# Refining a minibinder against a Legionella protein

The target is a bacterial mobilisation domain-containing protein from Legionella.

Target sequence: MIKTKSMRIRLTEEEWSGADSASISLFGRPNKSRLMRKLLRDYIGMGPDLTDEEMTAFREAIRQLTGMARNLNQITARMNSDNKQNSPLSPEYIKRLSSLVREVNEQLKGYVSHTVNRYQEVVNHGKRS

Starting binder: MKKKYLDLAIKIAEKAIKALEKLQKLVNSDKDDEEVDKYVEIFVAYIDLFDYILSLIEEPDDEVIEKLREKYEKIVEEEEE

Here is the predicted structure of the unmutated complex.
């Protein structure tokens, strides 16, 4: 998405330094603009600002899940036909599907919580050293 | 994607997992095909809704999200039947 709007804000010396420290901890380098954009997105509910790698891994996991769900739907459609046979719906298939759904859901929960926890961890560890 | 939509996606995934838990028990006990079909349909409905809401991650539309909420409530109602 192309960024076409900007705004300016004034910060105290303490806010300026804190923004640098926080952005270094979160992104590995000072970047106040990225930090402010992240905080704005969190506040207005636009969701986590995932990296390209995180988004790719997440989409791949979802693609696998939907493929397995479609296979399950095809299996039950065959079971409803007149030539029912040994059902291919195995306990192992259901276990794999359950594991994948749980993994995807845990990743999603982690993305929501990781945004908050990562910022909170930075604040706490800044006091230590 | 808005945080409230992510929270809904999480709830939908949890419902799908519960449907799979029921399905696992039915398959392990070699239970009635009609109950197996029921929980497969419930699971697929939740997964279809989950996939759709997550496809809006980059392009959210509040009108579409309201339709998704209505579909979710309908699935929950059918599950209670």
């Amino acid at each position: 998405m192309i960024k076409t709007k900007s705004m300016r804000i004034r910060l105290t010396e303490e806010e300026w330094s804190g923004a640098d420290s926080a952005s270094i901890s979160l992104f590995g380098r000072p970047n106040k603009s990225r930090l402010m954009r992240k905080l704005l997105r969190d506040y207005i509910g636009m969701g986590p600002d995932l990296t390209d790698e995180e988004m790719t891994a997440f989409r791949e996991a979802i693609r696998q899940l939907t493929g397995m769900a479609r296979n399950l739907n095809q299996i039950t459609a065959r079971m409803n036909s007149d030539n029912k046979q040994n059902s291919p719906l195995s306990p192992e298939y259901i276990k794999r599907l359950s594991s994948l759904v749980r993994e995807v859901n845990e990743q999603l929960k982690g993305y929501v919580s990781h945004t908050v926890n990562r910022y909170q961890e930075v604040v706490n560890h800044g006091k230590r050293s | 994607m808005k945080k409230k939509y992510l929270d809904l996606a999480i709830k939908i995934a949890e419902k799908a997992i519960k449907a799979l838990e029921k399905l696992q028990k039915l398959v392990n006990s070699d239970k009635d095909d009609e109950e197996v079909d029921k929980y497969v349909e419930i699971f697929v409905a939740y997964i279809d809704l989950f996939d759709y809401i997550l496809s809006l991650i980059e392009e959210p539309d509040d009108e579409v999200i309201e339709k998704l909420r209505e579909k979710y409530e309908k699935i929950v109602e059918e599950e209670e039947e």

All structures and binding outcomes here come from computation rather than measurement.

## Step 1: Q24E

Q: What happens when Q24, in the binder's first helix, becomes a negatively charged glutamate?

A: Predicted stability is essentially unchanged, so the starting design remains the running best. The glutamine rests against target I94, while glutamate only grazes it. Binder L20 now reaches I94, which may compensate.

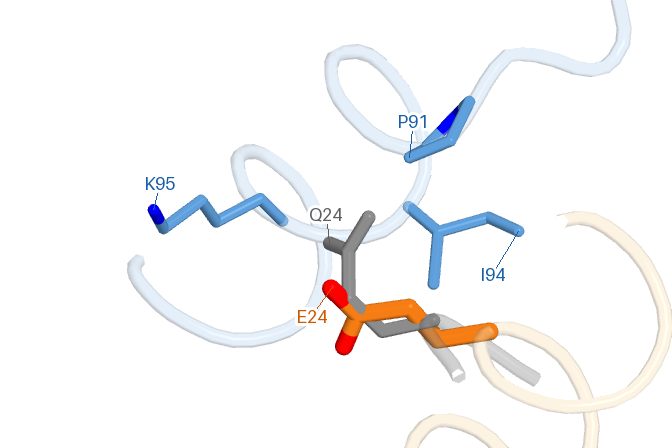
Q24E beside target P91, I94 and K95, with the old side chain gray, the new one orange and target residues blue. Here and below, any dashes link polar atoms that lie close in one sampled model; only those that persist from model to model count as bonds in the text.

## Step 2: E14P + E58L

Q: How does the binder fare with proline at E14 in helix 1 and leucine at E58 in helix 2?

A: The pair is predicted to destabilize the complex and is dropped. The glutamates form salt bridges with target K109 and R59, respectively, and the variant cannot be placed reliably. Lost charge pairing or a proline-distorted helix could be responsible.

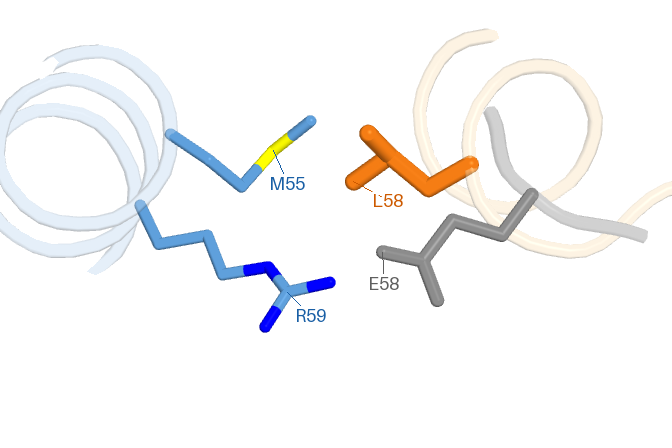
E58L laid onto the earlier design's pose, near target M55 and R59.

## Step 3: M1T

Q: Does it matter if the binder begins with threonine instead of methionine?

A: The predicted effect is negligible, and M1 stays. Its backbone hydrogen-bonds to that of target G47, whereas threonine finds no lasting partner. This terminal bond appears dispensable.

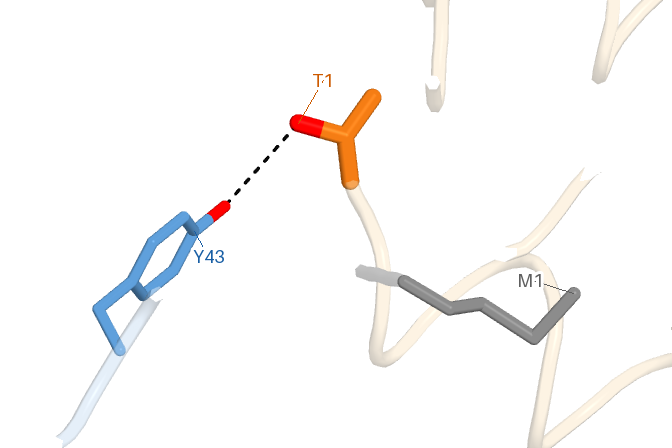
M1T near target Y43, with the old binder laid onto the new pose.

## Step 4: I17Y + V27E

Q: What if helix 1 takes tyrosine at I17 and glutamate at V27?

A: Together they are predicted to destabilize the complex severely, and the variant is discarded. Binder I17 lies against target V101 and R102, and binder V27 against target L89, P91 and I94. No dependable arrangement emerges for the variant. A charge facing that nonpolar patch is a plausible cause, though this step cannot separate the substitutions.

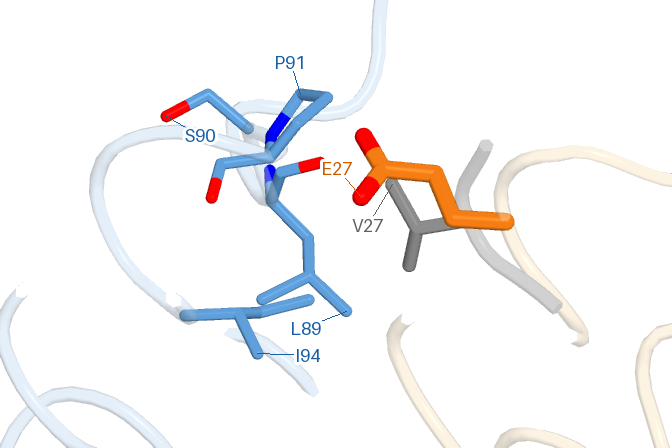
V27E laid onto the earlier design's pose, near target L89, P91 and I94.

## Step 5: A13T

Q: What follows from enlarging A13, in helix 1, to threonine?

A: This is predicted to stabilize the complex, giving a new running best. Alanine simply touches target N105. Threonine keeps that contact and adds a hydrogen bond, probably a useful match between its hydroxyl and the asparagine's amide. Binder I17 also comes against N105.

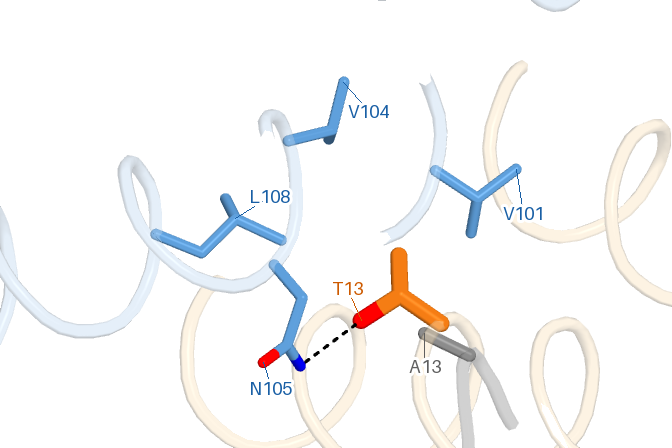
A13T with target V101, V104, N105 and L108.

## Step 6: Q24L + K71I

Q: How do two nonpolar replacements fare, leucine at binder Q24 and isoleucine at K71 in helix 3?

A: Modelled stability holds level, and neither is kept. Here Q24 touches target I94 and hydrogen-bonds to the backbone of target P91 and K95. Leucine trades those bonds for nonpolar contact with the same residues, perhaps an even exchange, and the binder shifts. Position 71 makes no persistent target contact either way.

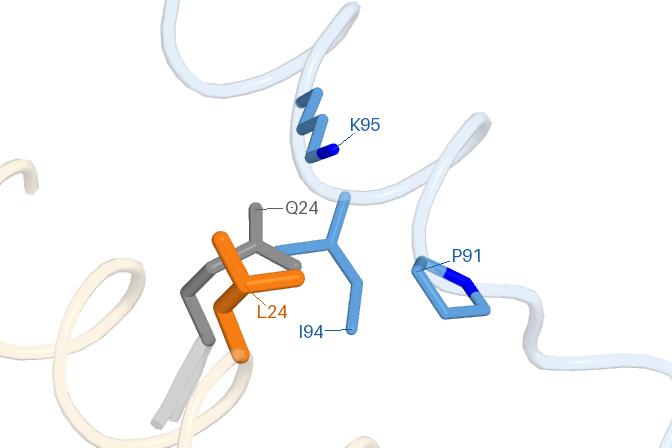
Q24L with target P91, I94 and K95.

## Step 7: M1S + L54Y

Q: What comes of serine at the binder's first position and tyrosine at L54 in helix 2?

A: The combination is predicted to stabilize the complex and becomes the running best. Leucine meets target I62, while tyrosine also lies along target R59 and hydrogen-bonds to it. Binder M1 only brushes target I44 and G45, and serine has no regular partner, but neighbouring K2 gains a bond to the target G45 backbone. Either substitution could contribute.

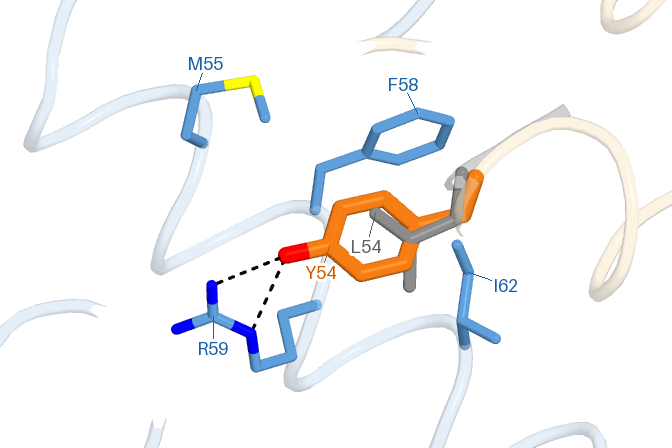
L54Y near target M55, F58, R59 and I62, with the old binder laid onto the new pose.

## Step 8: K2T + F50L

Q: What if two binder side chains shrink, K2 to threonine in helix 1 and F50 to leucine in helix 2?

A: A more stable complex is predicted, and both carry forward. Lysine hydrogen-bonds to the target loop's backbone at G45 and G47, whereas threonine bonds to both backbone and side chain of target D49. Leucine retains phenylalanine's contacts with target F58 and I62 but gives up L65, V104 and L108. The grip on D49 may help, or leucine may fit more easily, but neither is tested alone.

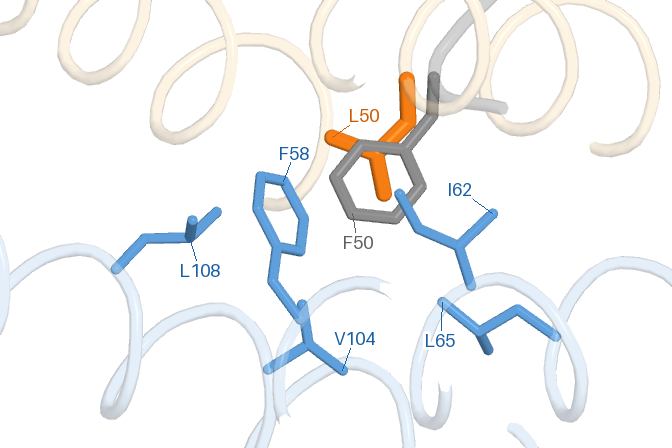
F50L with target F58, I62, L65, V104 and L108.

## Step 9: Y54L

Q: What happens when binder Y54 returns to leucine?

A: The reversal is predicted to be about neutral, so Y54 stays. Both side chains now sit against target M55, F58, R59 and I62. In this background, covering that surface seems to matter more than having a ring or hydroxyl.

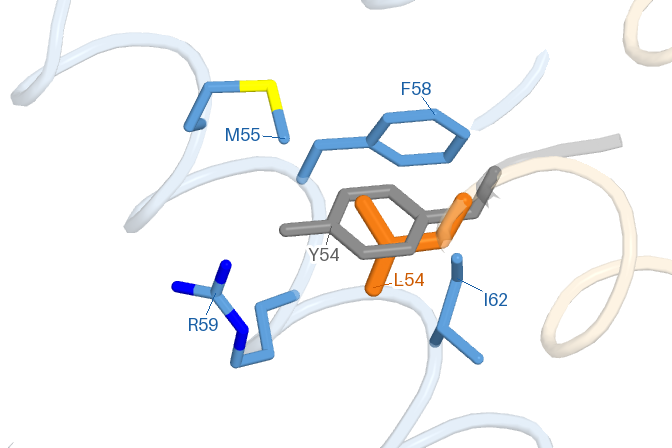
Y54L with target M55, F58, R59 and I62.

## Step 10: A9N

Q: How does a polar asparagine fare at A9 in helix 1?

A: Computed stability scarcely moves, and alanine is retained. Either residue touches target L108. Elsewhere, binder I47 and D51 reach target T66 while binder I57 leaves target F58, changes that may offset each other.

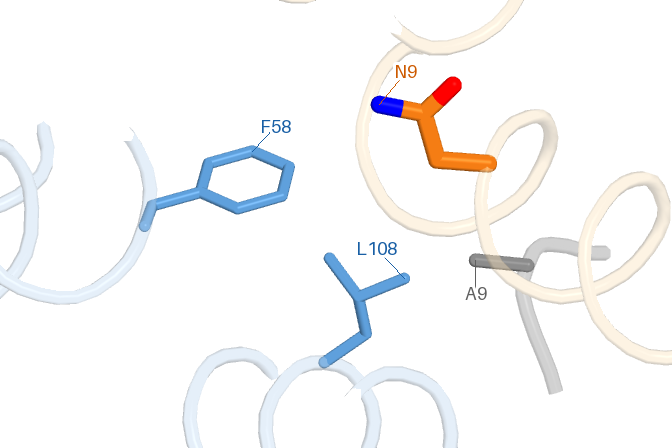
A9N with target F58 and L108.

## Step 11: E59S

Q: What does serine do in place of E59, in the loop after the binder's second helix?

A: It is predicted neither to stabilize nor to destabilize the complex, and is not adopted. Glutamate forms a salt bridge with target R37 and leans on target R41. Serine hydrogen-bonds to R37, so a neutral polar partner may suffice.

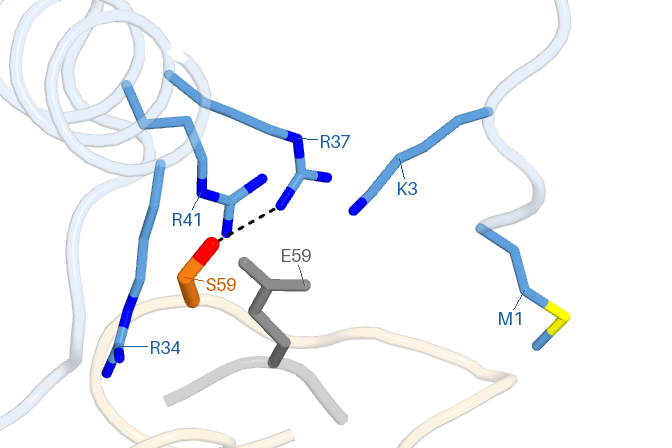
E59S with target K3, R34, R37 and R41.

## Step 12: E14P + L20Y

Q: What results from pairing proline at E14 with tyrosine at L20, both in helix 1?

A: A large destabilization is predicted, leaving the running best unchanged. Binder E14 pairs with target K109, and binder L20 nestles among target I94, L97 and S98. The variant has no trustworthy placement. Proline may disrupt the helix, as suspected in step 2, and tyrosine may crowd the leucine's site.

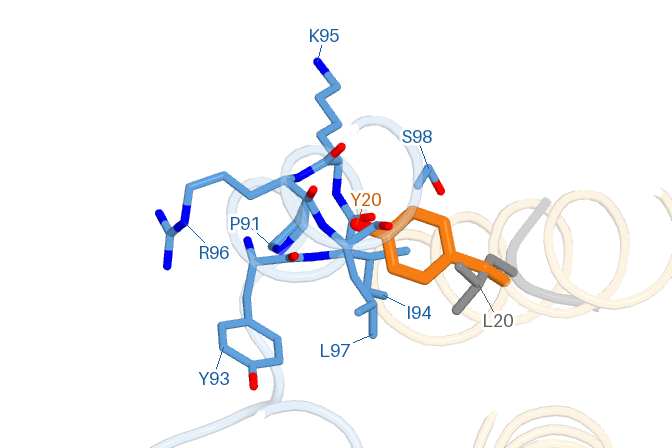
L20Y laid onto the earlier design's pose, near target I94, L97 and S98.

## Step 13: Q24E + Y54L

Q: What happens when the binder takes glutamate at 24 and leucine at 54 together?

A: Predicted stability is much the same, and neither carries forward. Glutamate loses glutamine's bond to the target P91 backbone but touches target I94 and K95. Leucine covers the same target residues as tyrosine. This agrees with the result for each substitution alone.

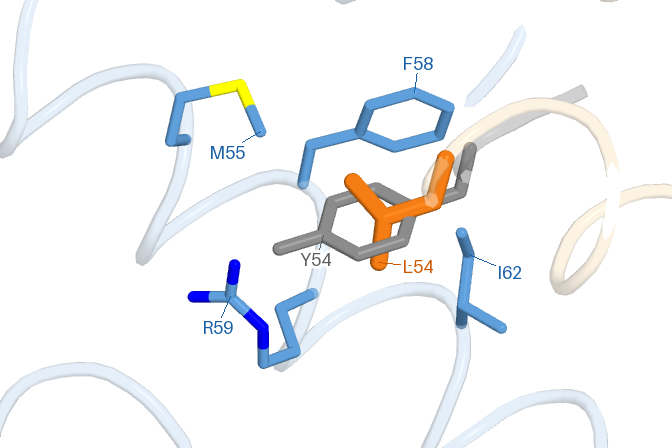
Y54L beside target M55, F58, R59 and I62.

## Step 14: I57L

Q: Does swapping I57 for its isomer leucine, late in helix 2, make a difference?

A: No appreciable change in stability is predicted, so I57 remains. Both residues contact target M55 and F58, and leucine also reaches target L50. A wider footprint does not automatically improve the prediction.

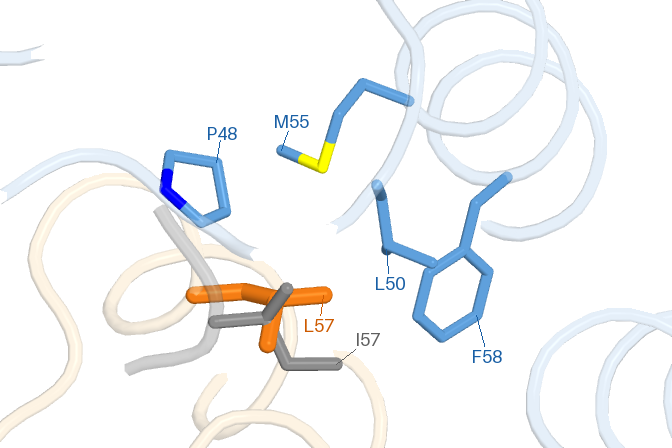
I57L with target P48, L50, M55 and F58.

## Step 15: L6D + D37N

Q: What if L6 in helix 1 becomes aspartate while D37 in helix 2 becomes asparagine?

A: These are predicted to destabilize the complex greatly and are set aside. Leucine fits against target L50, Y111 and V112, whereas aspartate merely skims target P48. Binder T2 also loses its bond to the target D49 backbone. Position 37 hydrogen-bonds to target N80 either way, so the likelier cause is charge replacing a hydrophobic anchor at 6.

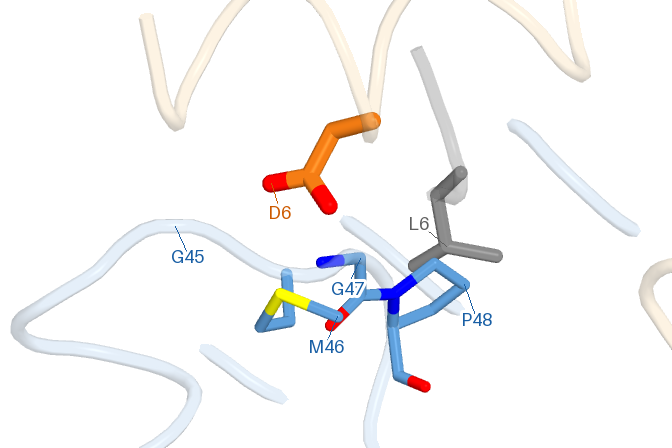
L6D near target G45, M46, G47 and P48, with the old binder laid onto the new pose.

## Step 16: I17Y

Q: How does tyrosine at binder I17 fare on its own?

A: It is predicted to stabilize the complex and joins the running best. Tyrosine preserves isoleucine's contacts with target V101 and R102, extends to S98 and hydrogen-bonds to R102. That apparently outweighs the lost salt bridge between binder E21 and target R102. It also points to V27E as the problem in step 4, although the background has changed.

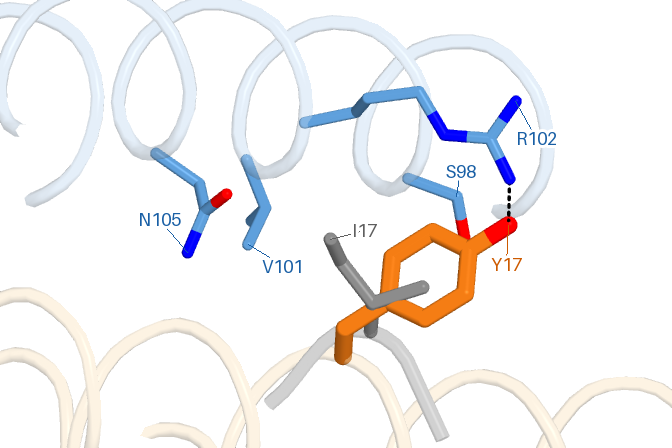
I17Y with target S98, V101, R102 and N105.

## The final design and what the target favors

The overall best carries M1S + K2T + A13T + I17Y + F50L + L54Y. It is predicted to form a far more stable complex than the starting binder, with a confidently modelled interface.

Final binder: STKKYLDLAIKITEKAYKALEKLQKLVNSDKDDEEVDKYVEIFVAYIDLLDYIYSLIEEPDDEVIEKLREKYEKIVEEEEE

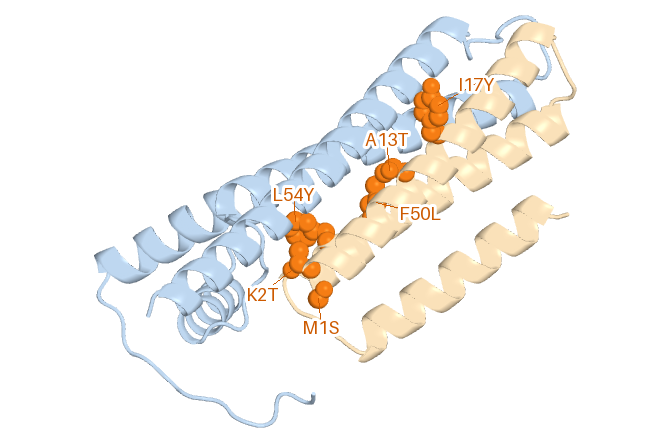
The final complex, with the target pale blue, the binder pale orange and side chains that differ from the start as orange spheres.

The predictions favor a largely nonpolar face across two binder helices. In helix 1, L6 meets target L50, Y111 and V112, L20 meets target L97, and V27 meets target L89, P91 and I94. In helix 2, binder positions 50, 54 and 57 cover the patch around target M55, F58 and I62. Leucine serves at 50, leucine or tyrosine at 54, and isoleucine or leucine at 57. Binder V40, F43, V44 and I47 extend this face but are untested.

Polar groups appear favored where they add a hydrogen bond while preserving contact, most clearly threonine at 13 facing target N105 and tyrosine at 17 facing target R102. Threonine at 2, facing target D49, may act similarly. Binder positions 1, 9, 24 and 59 tolerate the alternatives tried.

The predictions argue against acidic residues at binder 6 and 27, proline in place of the salt-bridging E14, and possibly a bulky ring at 20, though each warning rests on paired substitutions.